Nanobody recognition of a PknH-like extracellular domain

The target was a PknH-like extracellular domain-containing protein from Streptomyces.

Target sequence: MSGCPALEELSKHSDEVQFATKTSAGFTFGADSELGEELHSDTPSKLSAGLRRLMHAQTSCPTYTMTSGSTPLTVTVHKDSAPRPGPDAYAYTTTLNGPGGTSVLKTAAVRRGNVLVMLVGAPALVDGHIKAAVAKLPAS

Starting nanobody, numbered sequentially rather than by an antibody scheme: EVQLVESGGGLVQAGGSLGLSCSASGLIFLGLYMGWYRQAPGKQREFVARISIGGRTKYADTVKGRFTISRDNAKNTVYLQMNSLKPEDTAVYYCSSSVSPDMRYWGQGTLVTVSS

Folding the sequences together gives this model.
């Protein structure tokens, strides 16, 4: 996360954006399309505040570098329209450039009551599944 | 920052077994694919195994039937169980994480030595 003070600062305080529970699932589509889903639970106020802080950090730097070992990846971030109206709904697109080429990912996050869902994957997969993922959350 | 940390390497006799693990950490982990590559002295890094977040696996022909890859998505951890080890399996093993089969980033590596 080189070149992004907001992400560096959040990384130093990562336990300040932790929720009571986390579950994760993965889904495969076609030959090599994947969609990741994370569910978090906590009080609505803690989810709302944590989501706002996390999304601010994730979208505050339009370009930065990540490293794994000695290999740098260039990350470009674009804010997208939220997946639904109202608060606690965010989306952004991440472009990763490295030695193997370029990959484009979308992240969408929505809180409903005491549950937060996050989807990561190809933009078309995220856009096609976010409403169904939210509909599966408890209404109250 | 994504950090990949391998463990489990060491010295083992031919015919033996060894398990490797690799934990990925960072905000919003992007490990849609996790896997293992290896590099023997003087050779190029080669593919060993990969597993998608949905559980789909792929193996190099040289390790099929002997190695098993698995992952724990809640822990962002990938495992490689290596059985029936041969001296030819001696290498530095690198954990990888990627958003597609063609784009990867790497851990620091863990040495596996298989003695005859």
């Amino acid at each position: 996360m080189s070149g992004c003070p907001a992400l560096e600062e959040l990384s130093k305080h990562s336990d300040e954006v932790q929720f009571a529970t986390k579950t994760s699932a993965g889904f495969t589509f076609g030959a090599d399309s994947e969609l990741g889903e994370e569910l978090h639970s906590d009080t609505p106020s803690k989810l709302s505040a944590g989501l706002r802080r996390l999304m601010h950090a994730q979208t505050s730097c339009p370009t930065y570098t990540m490293t794994s070992g000695s290999t740098p990846l260039t990350v470009t971030v674009h804010k997208d329209s939220a997946p639904r109206p109202g608060p606690d709904a965010y989306a952004y697109t991440t472009t990763l450039n490295g030695p193997g080429g370029t990959s484009v990912l979308k992240t969408a996050a929505v809180r409903r009551g005491n549950v937060l869902v996050m989807l990561v994957g190809a933009p078309a997969l995220v856009d096609g599944h976010i409403k169904a993922a939210v509909a599966k959350l408890p209404a109250s | 920052e994504v950090q990949l940390v391998e463990s489990g390497g060491g010295l083992v006799q031919a015919g033996g077994s060894l398990g490797l693990s690799c934990s990925a950490s960072g905000l919003i982990f992007l490990g849609l694919y996790m896997g293992w590559y290896r590099q023997a002295p003087g050779k190029q890094r080669e593919f060993v195994a990969r597993i998608s977040i949905g559980g789909r696996t792929k193996y190099a022909d040289t390790v099929k039937g002997r190695f098993t890859i698995s992952r724990d998505n809640a822990k962002n951890t990938v495992y490689l169980q290596m059985n029936s080890l041969k001296p030819e399996d001696t290498a530095v093993y690198y954990c990888s994480s990627s958003v597609s089969p063609d784009m990867r980033y790497w851990g620091q590596g863990t040495l596996v030595t298989v003695s005859s």

All structures and outcomes described here are a structural model's predictions, plausible but unverified by experiment.

1. The first variant combined L32I in CDR1 with G54Q in CDR2, and predicted binding was greatly reduced. The binder's Leu32 had lightly touched the target around Leu105, while its Gly54 made a backbone hydrogen bond to target Glu34. The variant could not be placed reliably. A glutamine may have crowded the close approach that glycine allowed, though the branched isoleucine could also have contributed. The starting design remained the parent sequence.

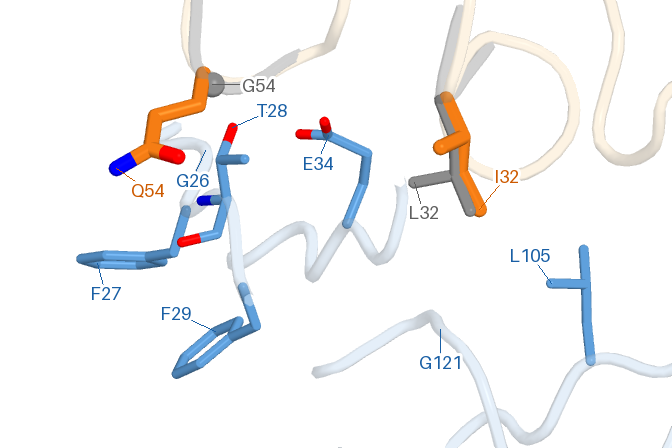
G54Q and L32I overlaid on the earlier pose near target Gly26, Glu34 and Leu105, with old side chains gray, new ones orange and target residues blue. Throughout, dashed lines are the polar contacts of just the one model drawn; a bond that most other predictions lack is treated as absent in the text.

2. With F29E in CDR1 and S100T in CDR3, predicted binding was essentially unchanged. The binder's Phe29 had lacked a steady partner, and Glu29 only grazed target Lys22, Glu38 and Gln58. Threonine at position 100 gave up the serine's hydrogen bond to target Ser103, suggesting that this bond was dispensable or its loss was offset. Neither edit was kept.

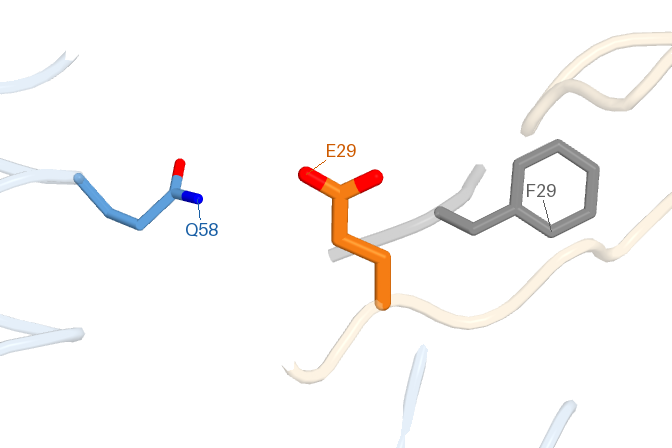
F29E beside target Gln58.

3. S52A in CDR2 and P101R in CDR3 together lowered predicted affinity. The binder's Ser52 had hydrogen-bonded to target Glu34, and Pro101 had brushed target Asp32. No dependable pose emerged, but alanine lacks the hydroxyl for that bond, and replacing proline can loosen a loop. Either could explain the result, and both edits were dropped.

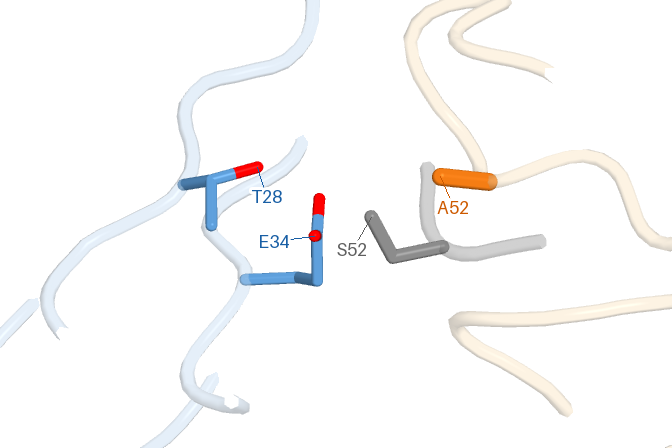
S52A with target Thr28 and Glu34.

4. Computed binding went down sharply with L32W in CDR1 and R56T in CDR2. The binder's Arg56 had lain against target Thr28 and Ala31 and hydrogen-bonded to the backbone of Gly30 and Ala31. Threonine was probably too short to do the same, and tryptophan may have been too bulky for the leucine's place. The model gave no reliable pose to check either idea, and the parent sequence stood.

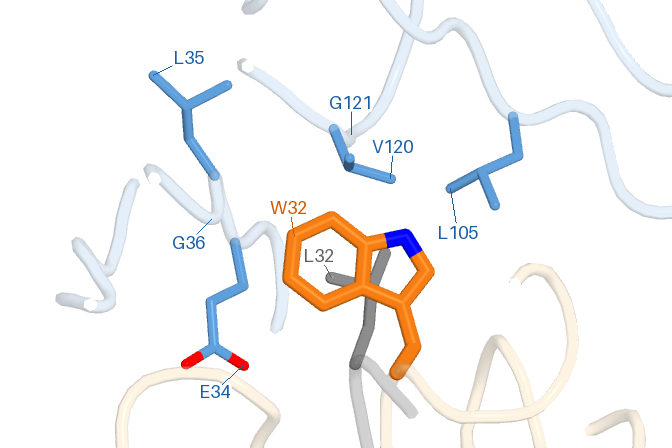
L32W among target Glu34, Gly36, Leu105 and Val120.

5. A variant carrying L32P in CDR1 and R104L in CDR3 underperformed in silico. Neither new residue held a steady contact, and the nanobody shifted. Its framework Asp72 gained a salt bridge to target Lys22, but its Tyr33 lost both target Asp32 and Glu34. Proline may have distorted the backbone next to that tyrosine. The pair was discarded.

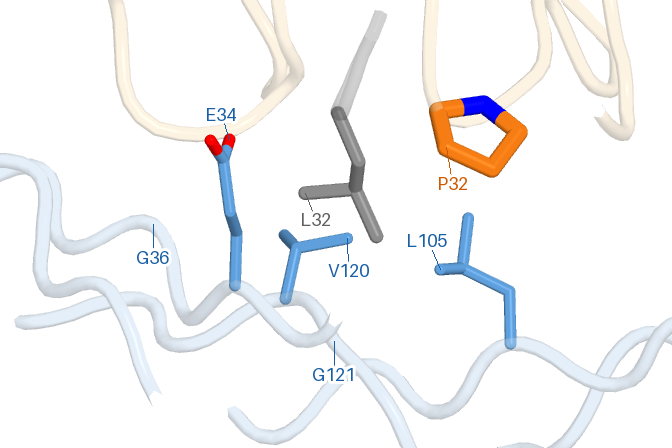
L32P near target Glu34, Leu105 and Val120.

6. The CDR1 edits I28L and L30Y improved predicted binding. Leu28 retained only target Gln58 from a set of partners that had included Leu54, Tyr92 and Met118. The binder's Tyr30, however, preserved the contact with target Leu105, reached Val120 and hydrogen-bonded to Tyr92. A ring tipped with a hydroxyl suits such a partly polar surface and plausibly outweighed the lost packing, although the edits were not separated. This variant became the parent sequence.

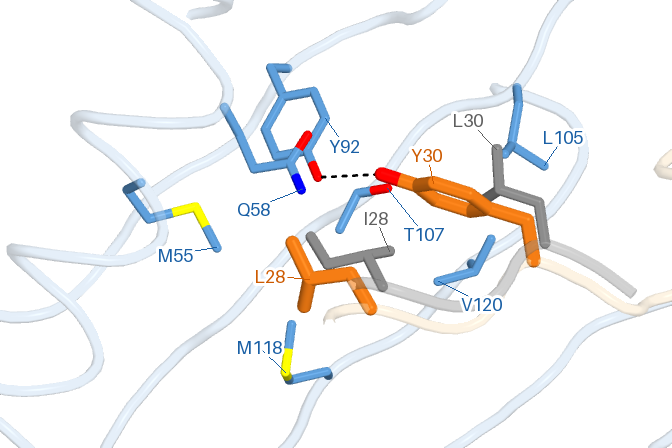
I28L and L30Y with target Gln58, Tyr92, Leu105 and Val120.

7. F29E, now paired with V99P in CDR3, was computed to be favorable. Where phenylalanine had made no lasting contact, Glu29 hydrogen-bonded to target Tyr92 and rested against Leu105 and Val120. Its neighbors changed partners too: binder Tyr30 left target Leu105, and binder Leu28 met target Glu38 and Val120. Pro99 added target Leu96 to the valine's contact with Leu105. Since glutamate had found no such site in variant 2, its role probably depended on the intervening CDR1 edits or on the proline. Both edits were carried forward.

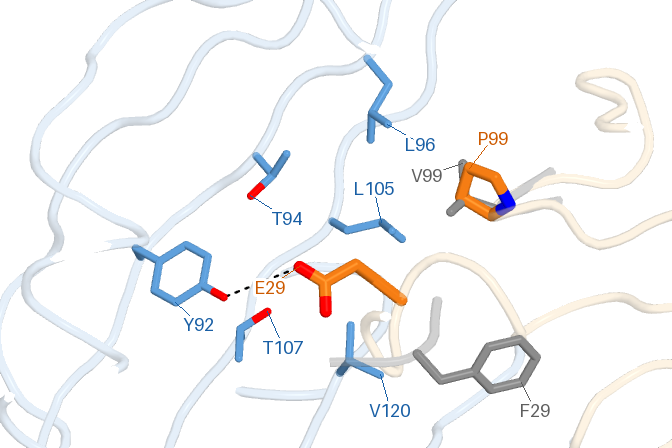
F29E and V99P near target Tyr92, Leu96, Leu105 and Val120, with the old binder overlaid on the new pose.

8. Predicted affinity was lower after the CDR2 edits S52F and I53L. Phe52 lay against target Gly26 and Glu34 but could not replace the serine's hydrogen bond, while Leu53 exchanged target Gly26 for Ser24 and Ala25. The binder's Gly54 also lost its bond to Glu34. Binder Tyr33 and Arg56 formed new polar contacts with that carboxylate, apparently without making up for the original arrangement. The parent sequence was retained.

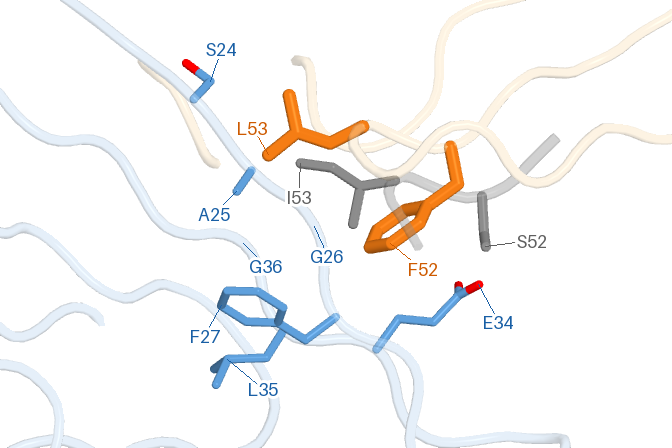
S52F and I53L beside target Ser24, Gly26, Glu34 and Gly36.

9. M103L and R104L, both in CDR3, left computed binding about level. The binder's Met103 had contacted target Leu73, Leu96, Asn97 and Ser103, whereas the shorter, branched leucine held none of them steadily. Leu104 made a backbone hydrogen bond to target Ser68, where arginine had only skimmed Thr71. A loss and a gain may have canceled, and the variant was not adopted.

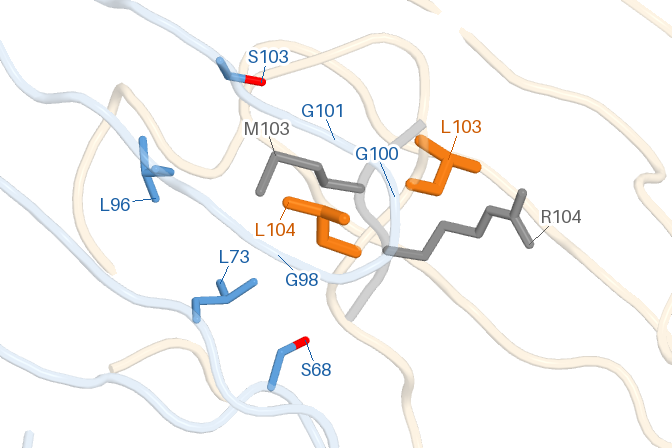
M103L and R104L with target Ser68, Leu73, Leu96 and Ser103.

10. The CDR1 pair Y30F and L32N was computed to be strongly unfavorable. Phe30 kept the tyrosine's contacts, by now target Met66 and Leu96, but Asn32 scarcely reached target Leu105, against which leucine had packed. The pose moved, and binder Leu28 lost target Glu38 and Val120. A polar amide facing a hydrophobic residue seemed the likelier cause, though the missing tyrosine hydroxyl could not be excluded. Neither edit was retained.

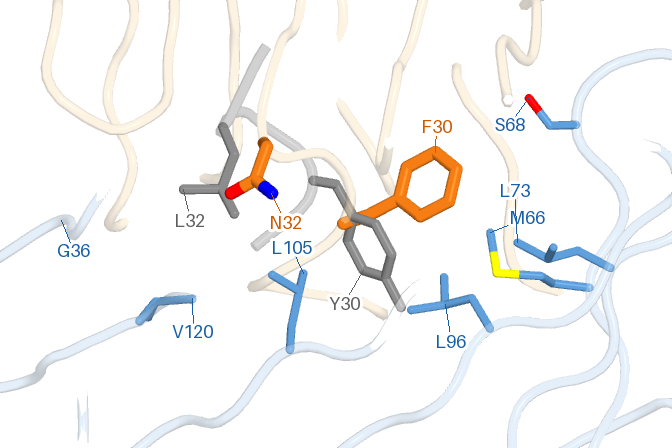
Y30F and L32N near target Met66, Leu96 and Leu105.

11. E29Y in CDR1 with S52P in CDR2 reduced predicted binding. Tyr29 held none of the glutamate's contacts with target Tyr92, Leu105 and Val120, and Pro52 touched target Glu34 without hydrogen-bonding to it. Each loop thus lost a polar anchor, which may explain why the nanobody shifted. The variant was set aside.

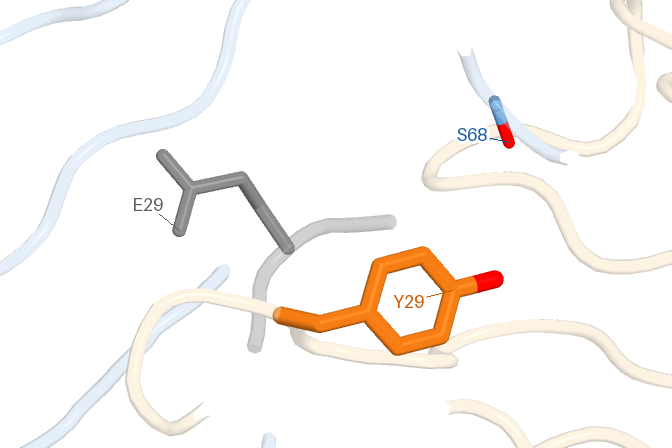
E29Y and target Ser68, with the old binder overlaid on the new pose.

12. The variant with S98G and R104L in CDR3 outperformed the parent sequence in silico and replaced it. Leu104 again formed the backbone hydrogen bond to target Ser68, this time with binder Met103 still present. Position 98 had no steady contact before or after. Because the new bond used the main chain, any benefit probably came through loop conformation, to which either edit could have contributed.

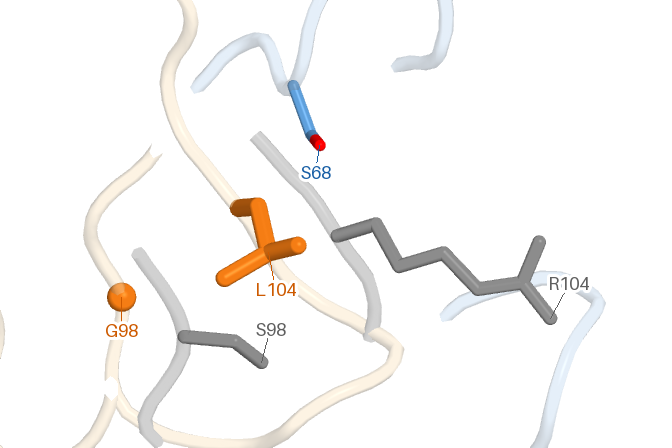
S98G and R104L with target Ser68.

13. L28Y and Y30L in CDR1, together with S52N and I53L in CDR2, gave much lower predicted affinity. In a shifted pose, Tyr28 traded target Glu38 for Met118, and Leu30 lost the tyrosine's hydrogen bond to target Tyr64. Asn52 still bonded to target Glu34, but Leu53 left target Gly26 and Gly36, and binder Gly54 and Arg56 lost their bonds to target Glu34 and Gly30, respectively. The disruption was too widespread to assign to one edit, and none was kept.

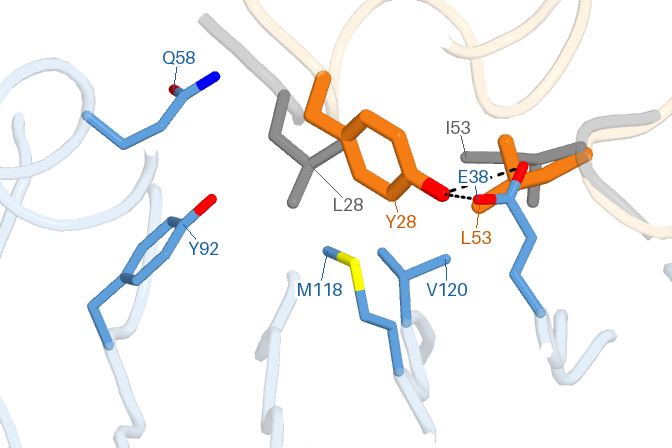
L28Y and I53L, with target Glu38, Met118 and Val120 drawn and the old binder overlaid on the new pose.

14. Computed binding went up with L27Y and L28I in CDR1 plus D102E and Y105F in CDR3. Tyr27 settled against the target's helical Leu54 and Gln58, which leucine had only brushed. The restored Ile28 added target Gly36 and Glu37 to Glu38 and Val120. Phe105 extended from target Met66 to Thr67, Ser68 and Leu73, while Glu102, like the aspartate, had no steady partner. Broader packing by both loops was the likely explanation, and all four edits entered the parent sequence.

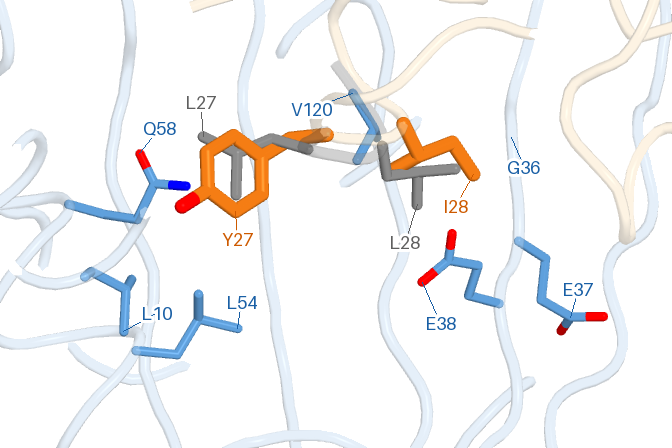
L27Y and L28I among target Gly36, Glu38, Leu54, Gln58 and Val120.

15. A variant with the CDR3 edits M103W and F105K underperformed in silico. Trp103 kept target Leu73 and Leu96 but exchanged Thr102 and Ser103 for Gly98 and Gly100. Lys105 lost all the phenylalanine's packing. A flexible, charged side chain was probably a poor substitute for a ring beside target Met66 and Leu73, although the tryptophan's share was unknown. Both edits were dropped.

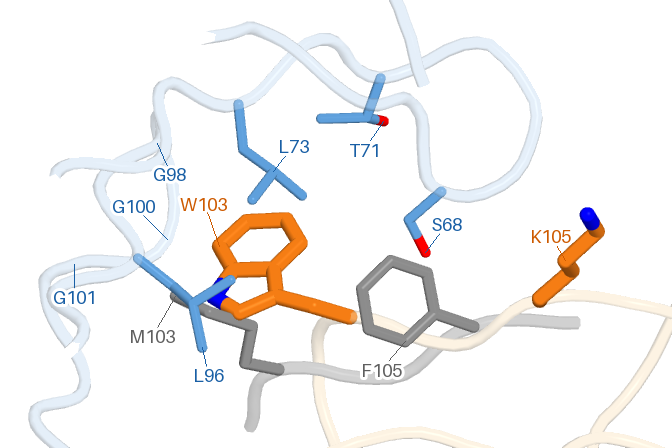
M103W and F105K near target Ser68, Leu73, Leu96 and Gly98.

16. Predicted binding was greatly reduced by I28V, L32A, G54A and F105P, which spanned all three loops. Val28 had no steady contact, Ala32 hardly reached target Leu105, and Pro105 only grazed target Ser68. The nanobody shifted, and its Tyr27 left target Leu54. Ala54 preserved the backbone bond to target Glu34, so the shrinking of the hydrophobic side chains seemed the more plausible cause. The parent sequence stayed as it was.

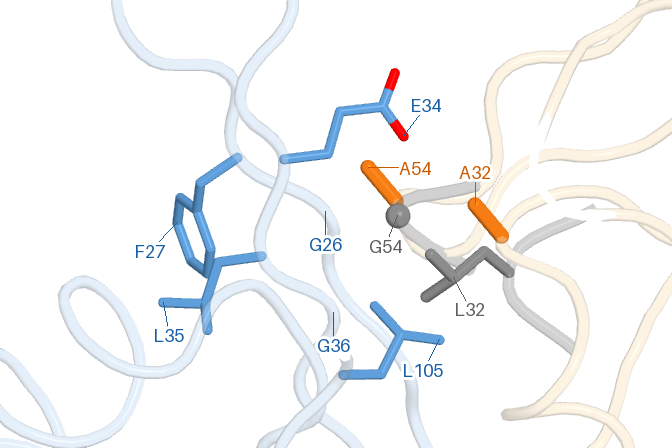
L32A and G54A near target Gly26, Glu34 and Leu105, with the old binder overlaid on the new pose.

17. G54D in CDR2 and P99R in CDR3 were computed to be highly unfavorable as a pair. The binder's Gly54 had bonded to target Glu34, and Pro99 had rested on target Ser103 and Leu105. No trustworthy pose was found. Aspartate may have been repelled by Glu34, and arginine may have been too large and polar for the proline's site. Neither was carried forward.

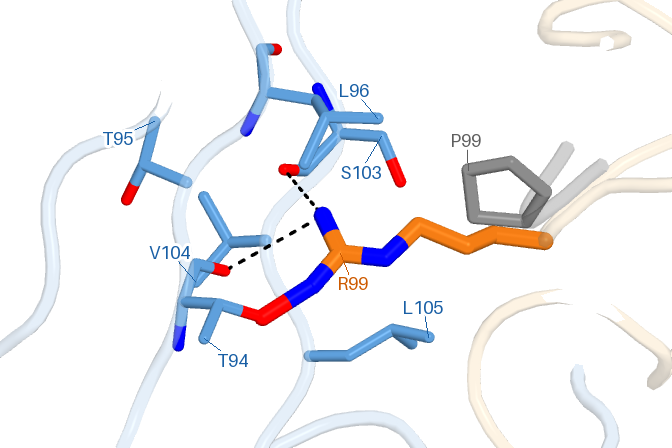
P99R beside target Leu96, Ser103 and Leu105.

The best design overall was variant 14, whose predicted binding was greatly improved over the start. It carried L27Y, F29E, L30Y, S98G, V99P, D102E, R104L and Y105F, with position 28 back at isoleucine, and its interface was modelled with confidence.

Final sequence: EVQLVESGGGLVQAGGSLGLSCSASGYIEYGLYMGWYRQAPGKQREFVARISIGGRTKYADTVKGRFTISRDNAKNTVYLQMNSLKPEDTAVYYCSSGPSPEMLFWGQGTLVTVSS

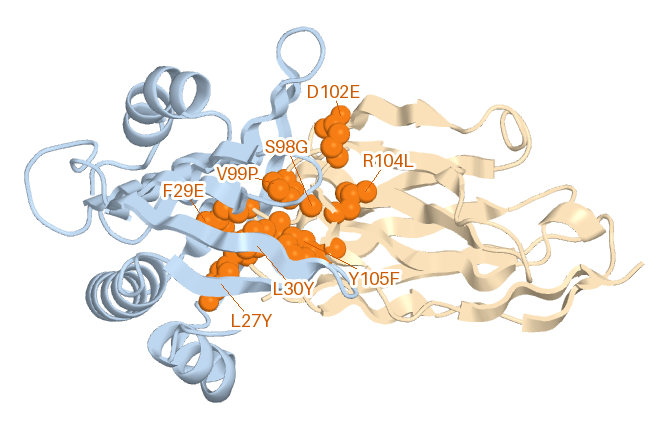
The final complex, with the target pale blue, the binder pale orange and side chains that differ from the start as orange spheres.

The predictions favored a binder that joined broad packing to a few well-placed hydrogen bonds, although edits always came in groups and individual preferences remained inferences. In CDR1, this meant an aromatic Tyr27 against target Leu54 and Gln58, a branched Ile28 against target Glu38 and Val120, and Tyr30 on target Met66 and Leu96. Between them, Glu29 hydrogen-bonded to target Tyr92 and Thr107. In CDR3, the favored residues were a compact Pro99 on target Leu105, a flexible Met103 on target Leu73 and Leu96, and an aromatic Phe105 on target Met66 and Leu73, with the Leu104 backbone bonded to target Ser68.

Around target Glu34, the predictions favored keeping the binder's original residues: Tyr33 and Ile53 for packing, a small hydroxyl at Ser52, glycine at 54, and the long Arg56 reaching the target backbone at Gly30 and Ala31. Every variant that replaced binder Leu32, Ser52 or Gly54 had lower predicted affinity. The changes to avoid therefore appeared to be adding bulk or negative charge beside target Glu34, altering the leucine at 32, and shrinking or charging the binder's hydrophobic contact residues.